The starting design is an antibody Fv that sits against two helices and a loop of the ACB domain of bovine acyl-CoA-binding domain-containing protein 5. All structures and binding effects here are computed, not measured.

The target: HETRFEAAVKVIQSLPKNGSFQPTNEMMLKFYSFYKQATEGPCKLSKPGFWDPVGRYKWDAWSSLGDMTKEEAMIAYVEEMKKILETMPM

The starting design: VH: EVQLVQSGAEVKKPGSSVKVSCKASGYTYTGSAFHWVRQAPGQGLEWIGEILALFDATKYNQKFKDRATLTVDKSTSTAYMELSSLRSEDTAVYYCARVINDEYSKPSIVWGQGTLVTVSS VL: DIQMTQSPSSVSASVGDRVTITCKASQSIDDELAWYQQKPGKSPKLLIYKVNNRASGVPSRFSDSGSGTDFTLTISSLQPEDFATYFCQQQKEDPTTFGGGTKVEIK

Backbone model:
Amino acid sequence: HETRFEAAVKVIQSLPKNGSFQPTNEMMLKFYSFYKQATEGPCKLSKPGFWDPVGRYKWDAWSSLGDMTKEEAMIAYVEEMKKILETMPM
Amino acid sequence: EVQLVQSGAEVKKPGSSVKVSCKASGYTYTGSAFHWVRQAPGQGLEWIGEILALFDATKYNQKFKDRATLTVDKSTSTAYMELSSLRSEDTAVYYCARVINDEYSKPSIVWGQGTLVTVSS
Amino acid sequence: DIQMTQSPSSVSASVGDRVTITCKASQSIDDELAWYQQKPGKSPKLLIYKVNNRASGVPSRFSDSGSGTDFTLTISSLQPEDFATYFCQQQKEDPTTFGGGTKVEIK
């Protein structure tokens, strides 16, 4: 799982910003949350304030994963990457 | 310098839907949230929900969750609020407001001019 | 939901008077409060946020204080342009909620 997870992270990080296909911003929030859960476990940070809307949405996404294990999050990251690759023009 | 311009007043019948637009102009930070708030005549302010364009992510006041839909068109910098199954108590001025926090200035909030929606038979 | 109870509902005052408006939250919101001014037919205007953070262009006669559940907005010397309705907003939890407003009128 860890090896496949690390490979998936490199694939997602390597997607060109100006390429013909980009993950939706909603998909990127999912990748963020699974990555944080996989590397750091359940969210233990305090909720960011009203005046930091980006931070609040990131926190909500990570926090919503609850007690998902690091291994489960690694699997979820890989599965989400597969969904993206299925929709990419080849 | 950021301005929000909302669509014009609307008169609607009970049971119909309304879609209010809110166009942002001027300097735009993509990490800002668009809030929708309403004010019935002579009443206080009630939060409907928010949308963060960066993530296409929404939050709704549970009171409106089944009837309100928030969207954003990034190409025109326009936020939309649609409210369905209208009733007379939905008569209000609907405001959009944009929370802006970039790393180079104080946080701020900019409000649109408001859109009166009147629901009557 | 966090309820914001604002008092008084209205106050009659003269130019030069000191005006004090209070908001009480149904549970602690730490310092996550904002104050707005609204004139008839106009949208709200931010005055102060996160206690003691005056928005750009807001005169120094506007100040606030408080933490936890009890908050106060003070206008130290009322000016003719200050006759308006004032609202607080708790920004701690969703749904963000507003006080019922305080109308400041000419005596």

Numbering runs sequentially along each chain. Binder residues are marked VH or VL, and unmarked residues are the target's. The target loop presents Phe50 and Trp51 to both antibody chains, while CDR-H2 covers a helical patch around Pro53, Val54 and Tyr57. Salt bridges join VL Asp94 to Lys47 and VH Lys59 to Asp60.

Should VH G31K, VH S108K and VL T96W go into affinity maturation? Yes; they are predicted to boost binding, and this candidate becomes the baseline. VH Lys31 packs against Val54, which glycine only grazed, and VL Trp96 reaches Phe50 and Arg56, where threonine made no lasting contact. VH residue 108 stays at the fringe of Trp51. The added packing plausibly helps, though no single mutation can claim the gain.

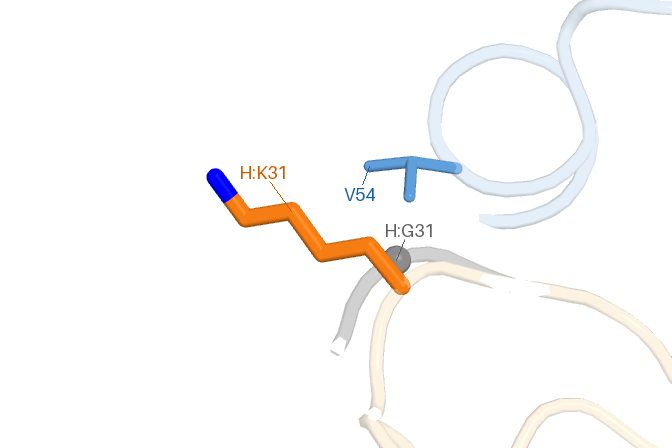
VH G31K beside Val54, with the old side chain gray, the new one orange and the target blue. The close-ups each come from a single predicted structure, whose polar contacts are dashed; the text follows the consensus of the predictions, so the two can differ.

What is your best estimate for VH D56N, VH S105E and VL D30G: stronger, weaker or unchanged binding? Slightly stronger, by this prediction, and all three are carried forward. VH Asp56 lay against Glu26, acid beside acid. Asparagine keeps the packing without the repulsion, a likely benefit, while the other two positions make no steady contact.

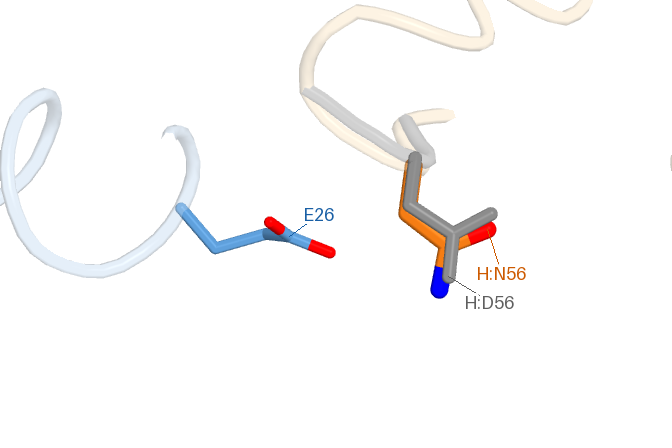
VH D56N beside target Glu26.

Do VH K108E, VH I109V and VL W96T reduce affinity? Yes, predicted affinity falls, so the baseline stands. VL Thr96 gives up Phe50 and Arg56, and the salt bridge from VH Glu50 to Arg56 disappears. VH Val109 still meets Trp51, and VH Glu108 only brushes it. Lost packing or the charge reversal could be responsible.

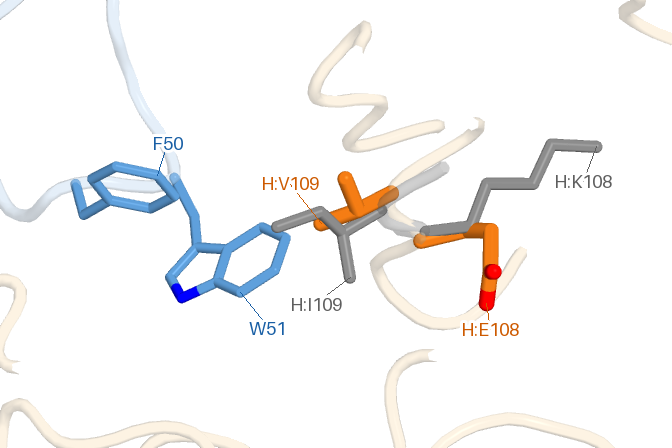
VH I109V and K108E near target Phe50 and Trp51.

Should we take VH A33M, L52W and K59W forward? No; in the model they undermine binding. VH Met33 and Trp52 keep their predecessors' partners, while VH Trp59 trades the Asp60 salt bridge for a hydrogen bond. VH Glu50 loses Tyr57 and VH Lys31 loses Val54, suggesting that the extra bulk disturbs the fit against the helix.

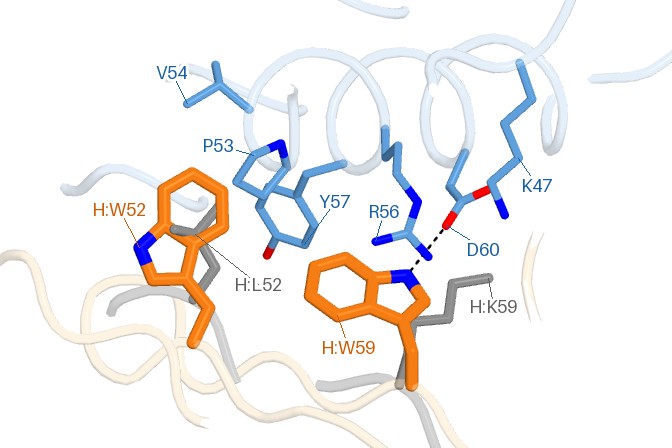
VH L52W and K59W with target Pro53, Val54, Tyr57 and Asp60.

Would you expect VH T58A and E103P to strengthen, weaken or preserve binding? They preserve it, by this prediction, and the baseline stays. VH residue 58 only skims Tyr57 in either form, and VH residue 103 has no stable partner, so there seems little to gain or lose.

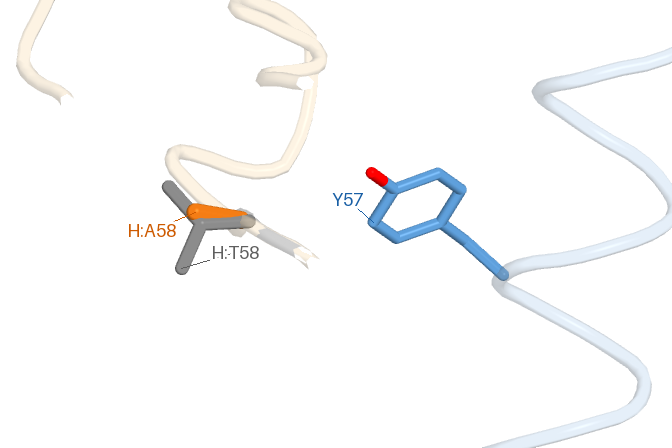
VH T58A beside target Tyr57.

Does VH T58A with VL W96T lower affinity? No, computed affinity is about level, and neither is adopted. Threonine again surrenders the packing on Phe50 and Arg56, but the VL Gln91 backbone gains a hydrogen bond to Arg56, perhaps compensating. Losing this tryptophan therefore seems insufficient to explain the earlier decline with VH K108E and I109V.

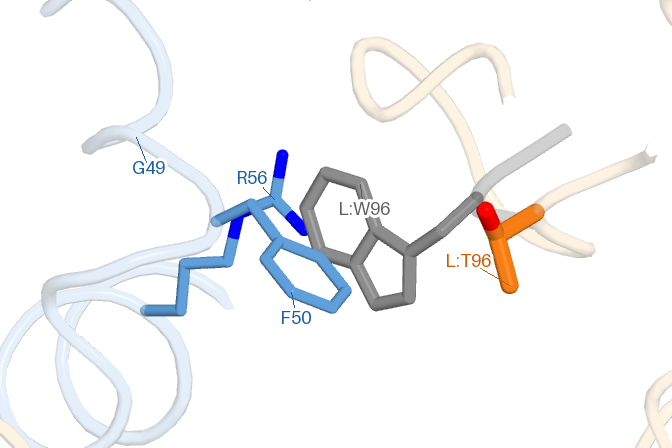
VL W96T with target Gly49, Phe50 and Arg56.

Do VL Q91I and W96Q belong in the maturation round? No; they are predicted to weaken binding and are left out. VL Ile91 still lies against Phe50 and Trp51, but its hydrocarbon side chain cannot reproduce glutamine's hydrogen bond to Trp51, and the backbone bond to Phe50 goes too. VL Gln96 keeps Phe50 but releases Arg56. Together these losses may loosen the hold on the loop.

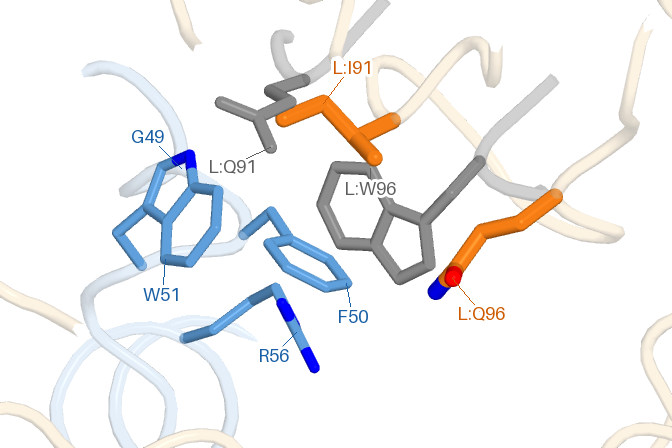
VL Q91I and W96Q with target Phe50, Trp51 and Arg56.

How would you estimate the effect of VH L54K and F55K? They weaken modelled binding, so the baseline holds. VH Phe55 nestled among Asn25, Leu29, Val54, Tyr57 and Lys58, with VH Leu54 also covering Val54. The lysines retain only Asn25. Flexible, charged side chains appear to be poor covers for this largely hydrophobic patch.

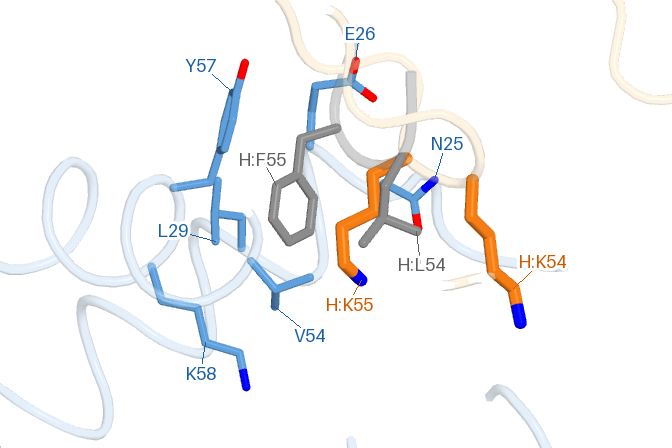
VH L54K and F55K with target Asn25, Leu29, Val54, Tyr57 and Lys58.

Do VH I109M and VL E93D cost any affinity? No, the prediction hardly moves, and we keep the baseline. VH Met109 touches Phe50 as well as Trp51, and VL Asp93 forms a salt bridge to Lys47 that glutamate lacked. These added contacts bring no evident advantage here.

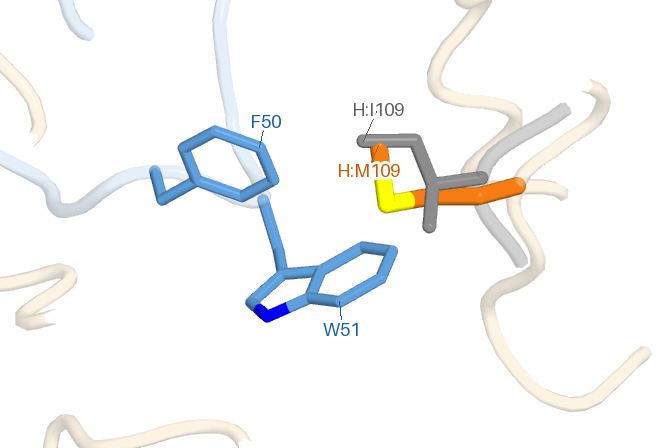
VH I109M beside target Phe50 and Trp51.

Should VH I109Y and VL K92L go forward? They are optional; predicted binding seems unaffected, and the baseline is retained. VH Tyr109 spans Phe50 and Trp51, where isoleucine met Trp51, so this position appears to tolerate a larger side chain. VL residue 92 remains marginal, just grazing Gly49.

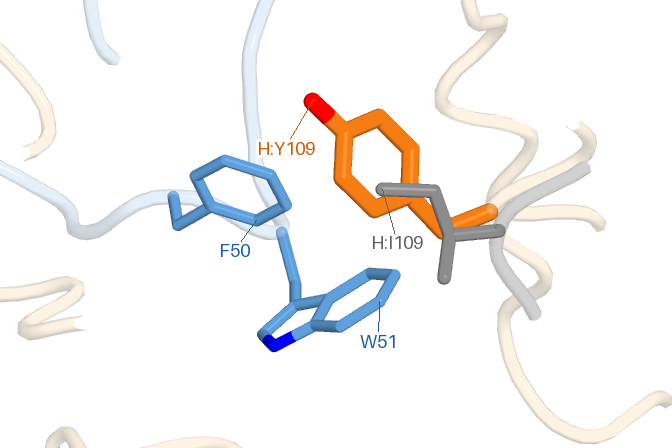
VH I109Y beside target Phe50 and Trp51.

Will VH Y29S with VL E93D strengthen, weaken or preserve binding? The pair strengthens it slightly, by this prediction, and joins the baseline. VL Asp93 again pairs with Lys47, giving that lysine a second acidic partner, while VH residue 29 has no steady contact before or after. The same bridge brought no gain alongside VH I109M, so it may not be the whole explanation.

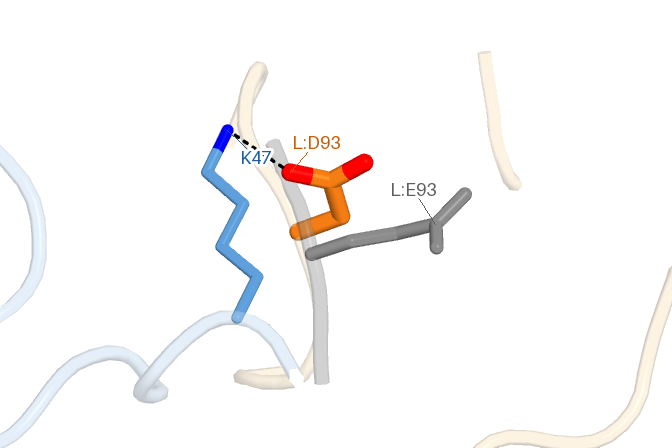
VL E93D beside target Lys47.

Is affinity reduced by VH T58A, VL D94N and VL W96T? No, it is computed to be much the same, and the baseline is unchanged. Neutral VL Asn94 loses the Lys47 salt bridge, and VL Thr96 loses Phe50 and Arg56. VL Asp93 may cover for its neighbour, but the contacts do not fully explain this tolerance.

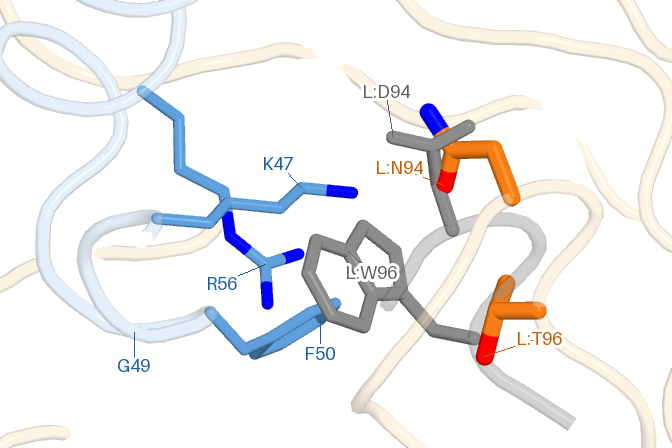
VL D94N and W96T with target Lys47, Phe50 and Arg56.

Should VH Y104G and VL W96Y enter the maturation round? Yes; they give a slight predicted boost and make the new baseline. VL Tyr96 keeps a ring against Phe50 and replaces packing on Arg56 with a hydrogen bond. That may suit a site that is part aromatic and part polar, although VH Y104G, with no stable contact, could contribute indirectly.

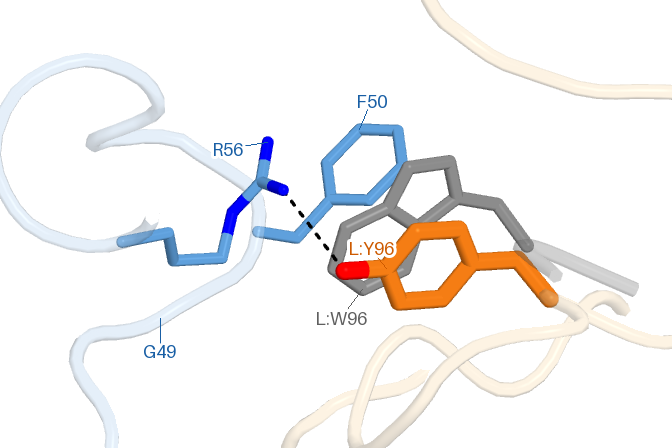
VL W96Y with target Gly49, Phe50 and Arg56.

What is your estimate for VH V99Q with VL Q91I? Binding is preserved in the model, and the baseline stays. VH Gln99 keeps valine's packing, adds Pro53, and hydrogen bonds to Arg56 and the Phe50 backbone. VL Ile91 forfeits the hydrogen bond to Trp51, so gains on one chain may offset losses on the other.

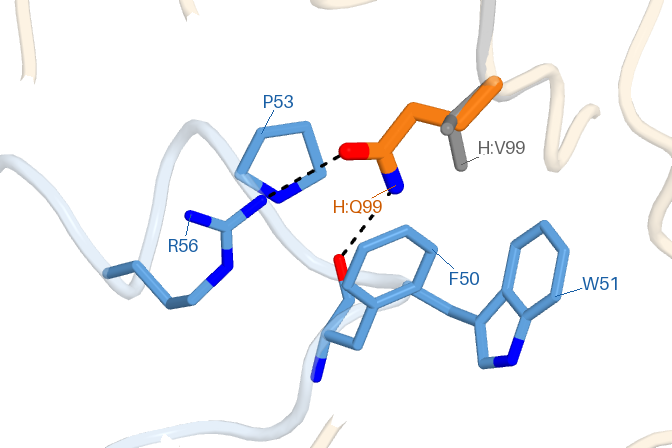
VH V99Q with target Phe50, Trp51, Pro53 and Arg56.

Do VH A33L, VH T58S and VL Y96T reduce affinity? Probably, according to the prediction, so they are set aside. VL Thr96 lets go of Phe50 and Arg56. VH Leu33 reaches Tyr57 as well as Pro53, but VH Leu52 loses Pro53, which hints at crowding. VH Ser58 remains peripheral.

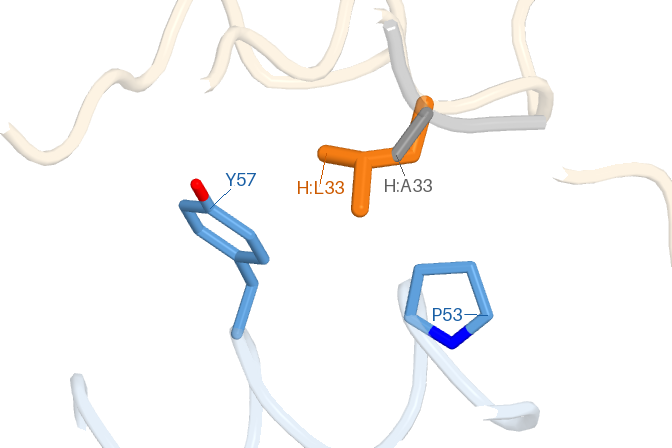
VH A33L beside target Pro53 and Tyr57.

Would you advance VH L52V and I109M? No; they are expected to undermine binding, and the baseline remains. VH Leu52 spanned Pro53, Val54 and Tyr57, whereas the shorter valine reaches only Tyr57. VH Met109 again adds Phe50 and was tolerated earlier, making the lost helix packing the likelier cause.

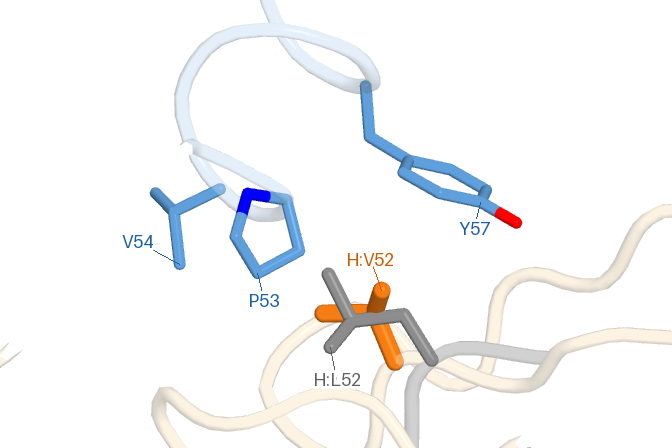
VH L52V with target Pro53, Val54 and Tyr57.

Do you expect VH T58A and D102R to strengthen, weaken or preserve binding? They weaken it, by this prediction, and are dropped. VH Ala58 still only skims Tyr57 and has appeared in neutral candidates, so suspicion falls on VH D102R. Neither residue at that position steadily touches the target. Nearby VH Asn101 loses its Trp51 packing, but the contacts leave the cause uncertain.

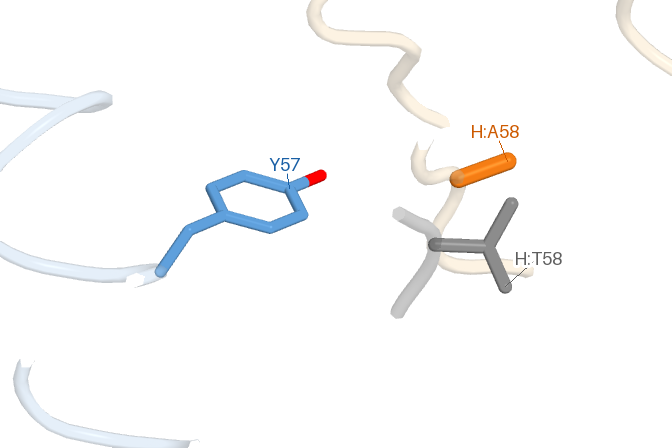
VH T58A next to target Tyr57.

The best design overall is thus the baseline reached with VH Y104G and VL W96Y. It carries VH Y29S, G31K, D56N, Y104G, S105E and S108K, with VL D30G, E93D and T96Y. It is predicted to bind far better than the start, and its interface is modelled with confidence.

Its sequence: VH: EVQLVQSGAEVKKPGSSVKVSCKASGYTSTKSAFHWVRQAPGQGLEWIGEILALFNATKYNQKFKDRATLTVDKSTSTAYMELSSLRSEDTAVYYCARVINDEGEKPKIVWGQGTLVTVSS VL: DIQMTQSPSSVSASVGDRVTITCKASQSIGDELAWYQQKPGKSPKLLIYKVNNRASGVPSRFSDSGSGTDFTLTISSLQPEDFATYFCQQQKDDPYTFGGGTKVEIK

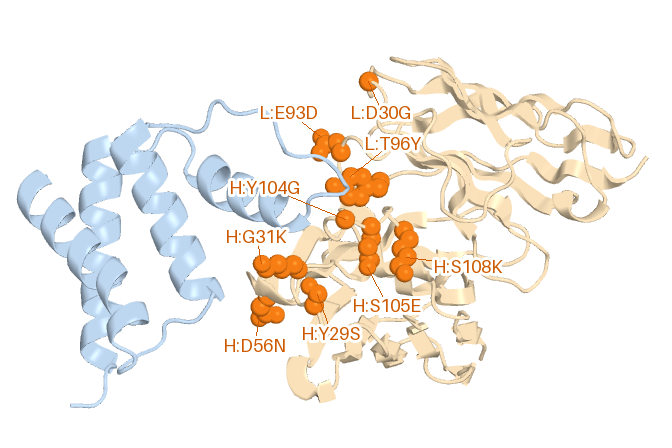
The final complex, with the target pale blue, the binder pale orange and the side chains changed from the start as orange spheres.

So what does this target want from a binder? The predictions favor enclosing Phe50 and Trp51 with largely nonpolar surfaces, including VH Val99, Pro107 and Ile109 and VL Leu46 and Tyr49, with VL Gln91 supplying a hydrogen bond. An aromatic residue at VL 96, tyrosine in the best design, suits Phe50 and Arg56, though it is sometimes dispensable. On the helical patch, they favor a small residue at VH 33, leucine at VH 52 and hydrophobic side chains at VH 54 and 55, with VH Lys31 reaching Val54.

Around this core, they favor acids facing Lys47 and Arg56, VH Lys59 facing Asp60, and a neutral VH residue 56 beside Glu26. On the evidence of combined mutations, they disfavor crowding the helix, shortening VH Leu52, putting lysines on the hydrophobic patch, replacing VL Gln91 and the VL 96 ring together, and probably arginine at VH 102.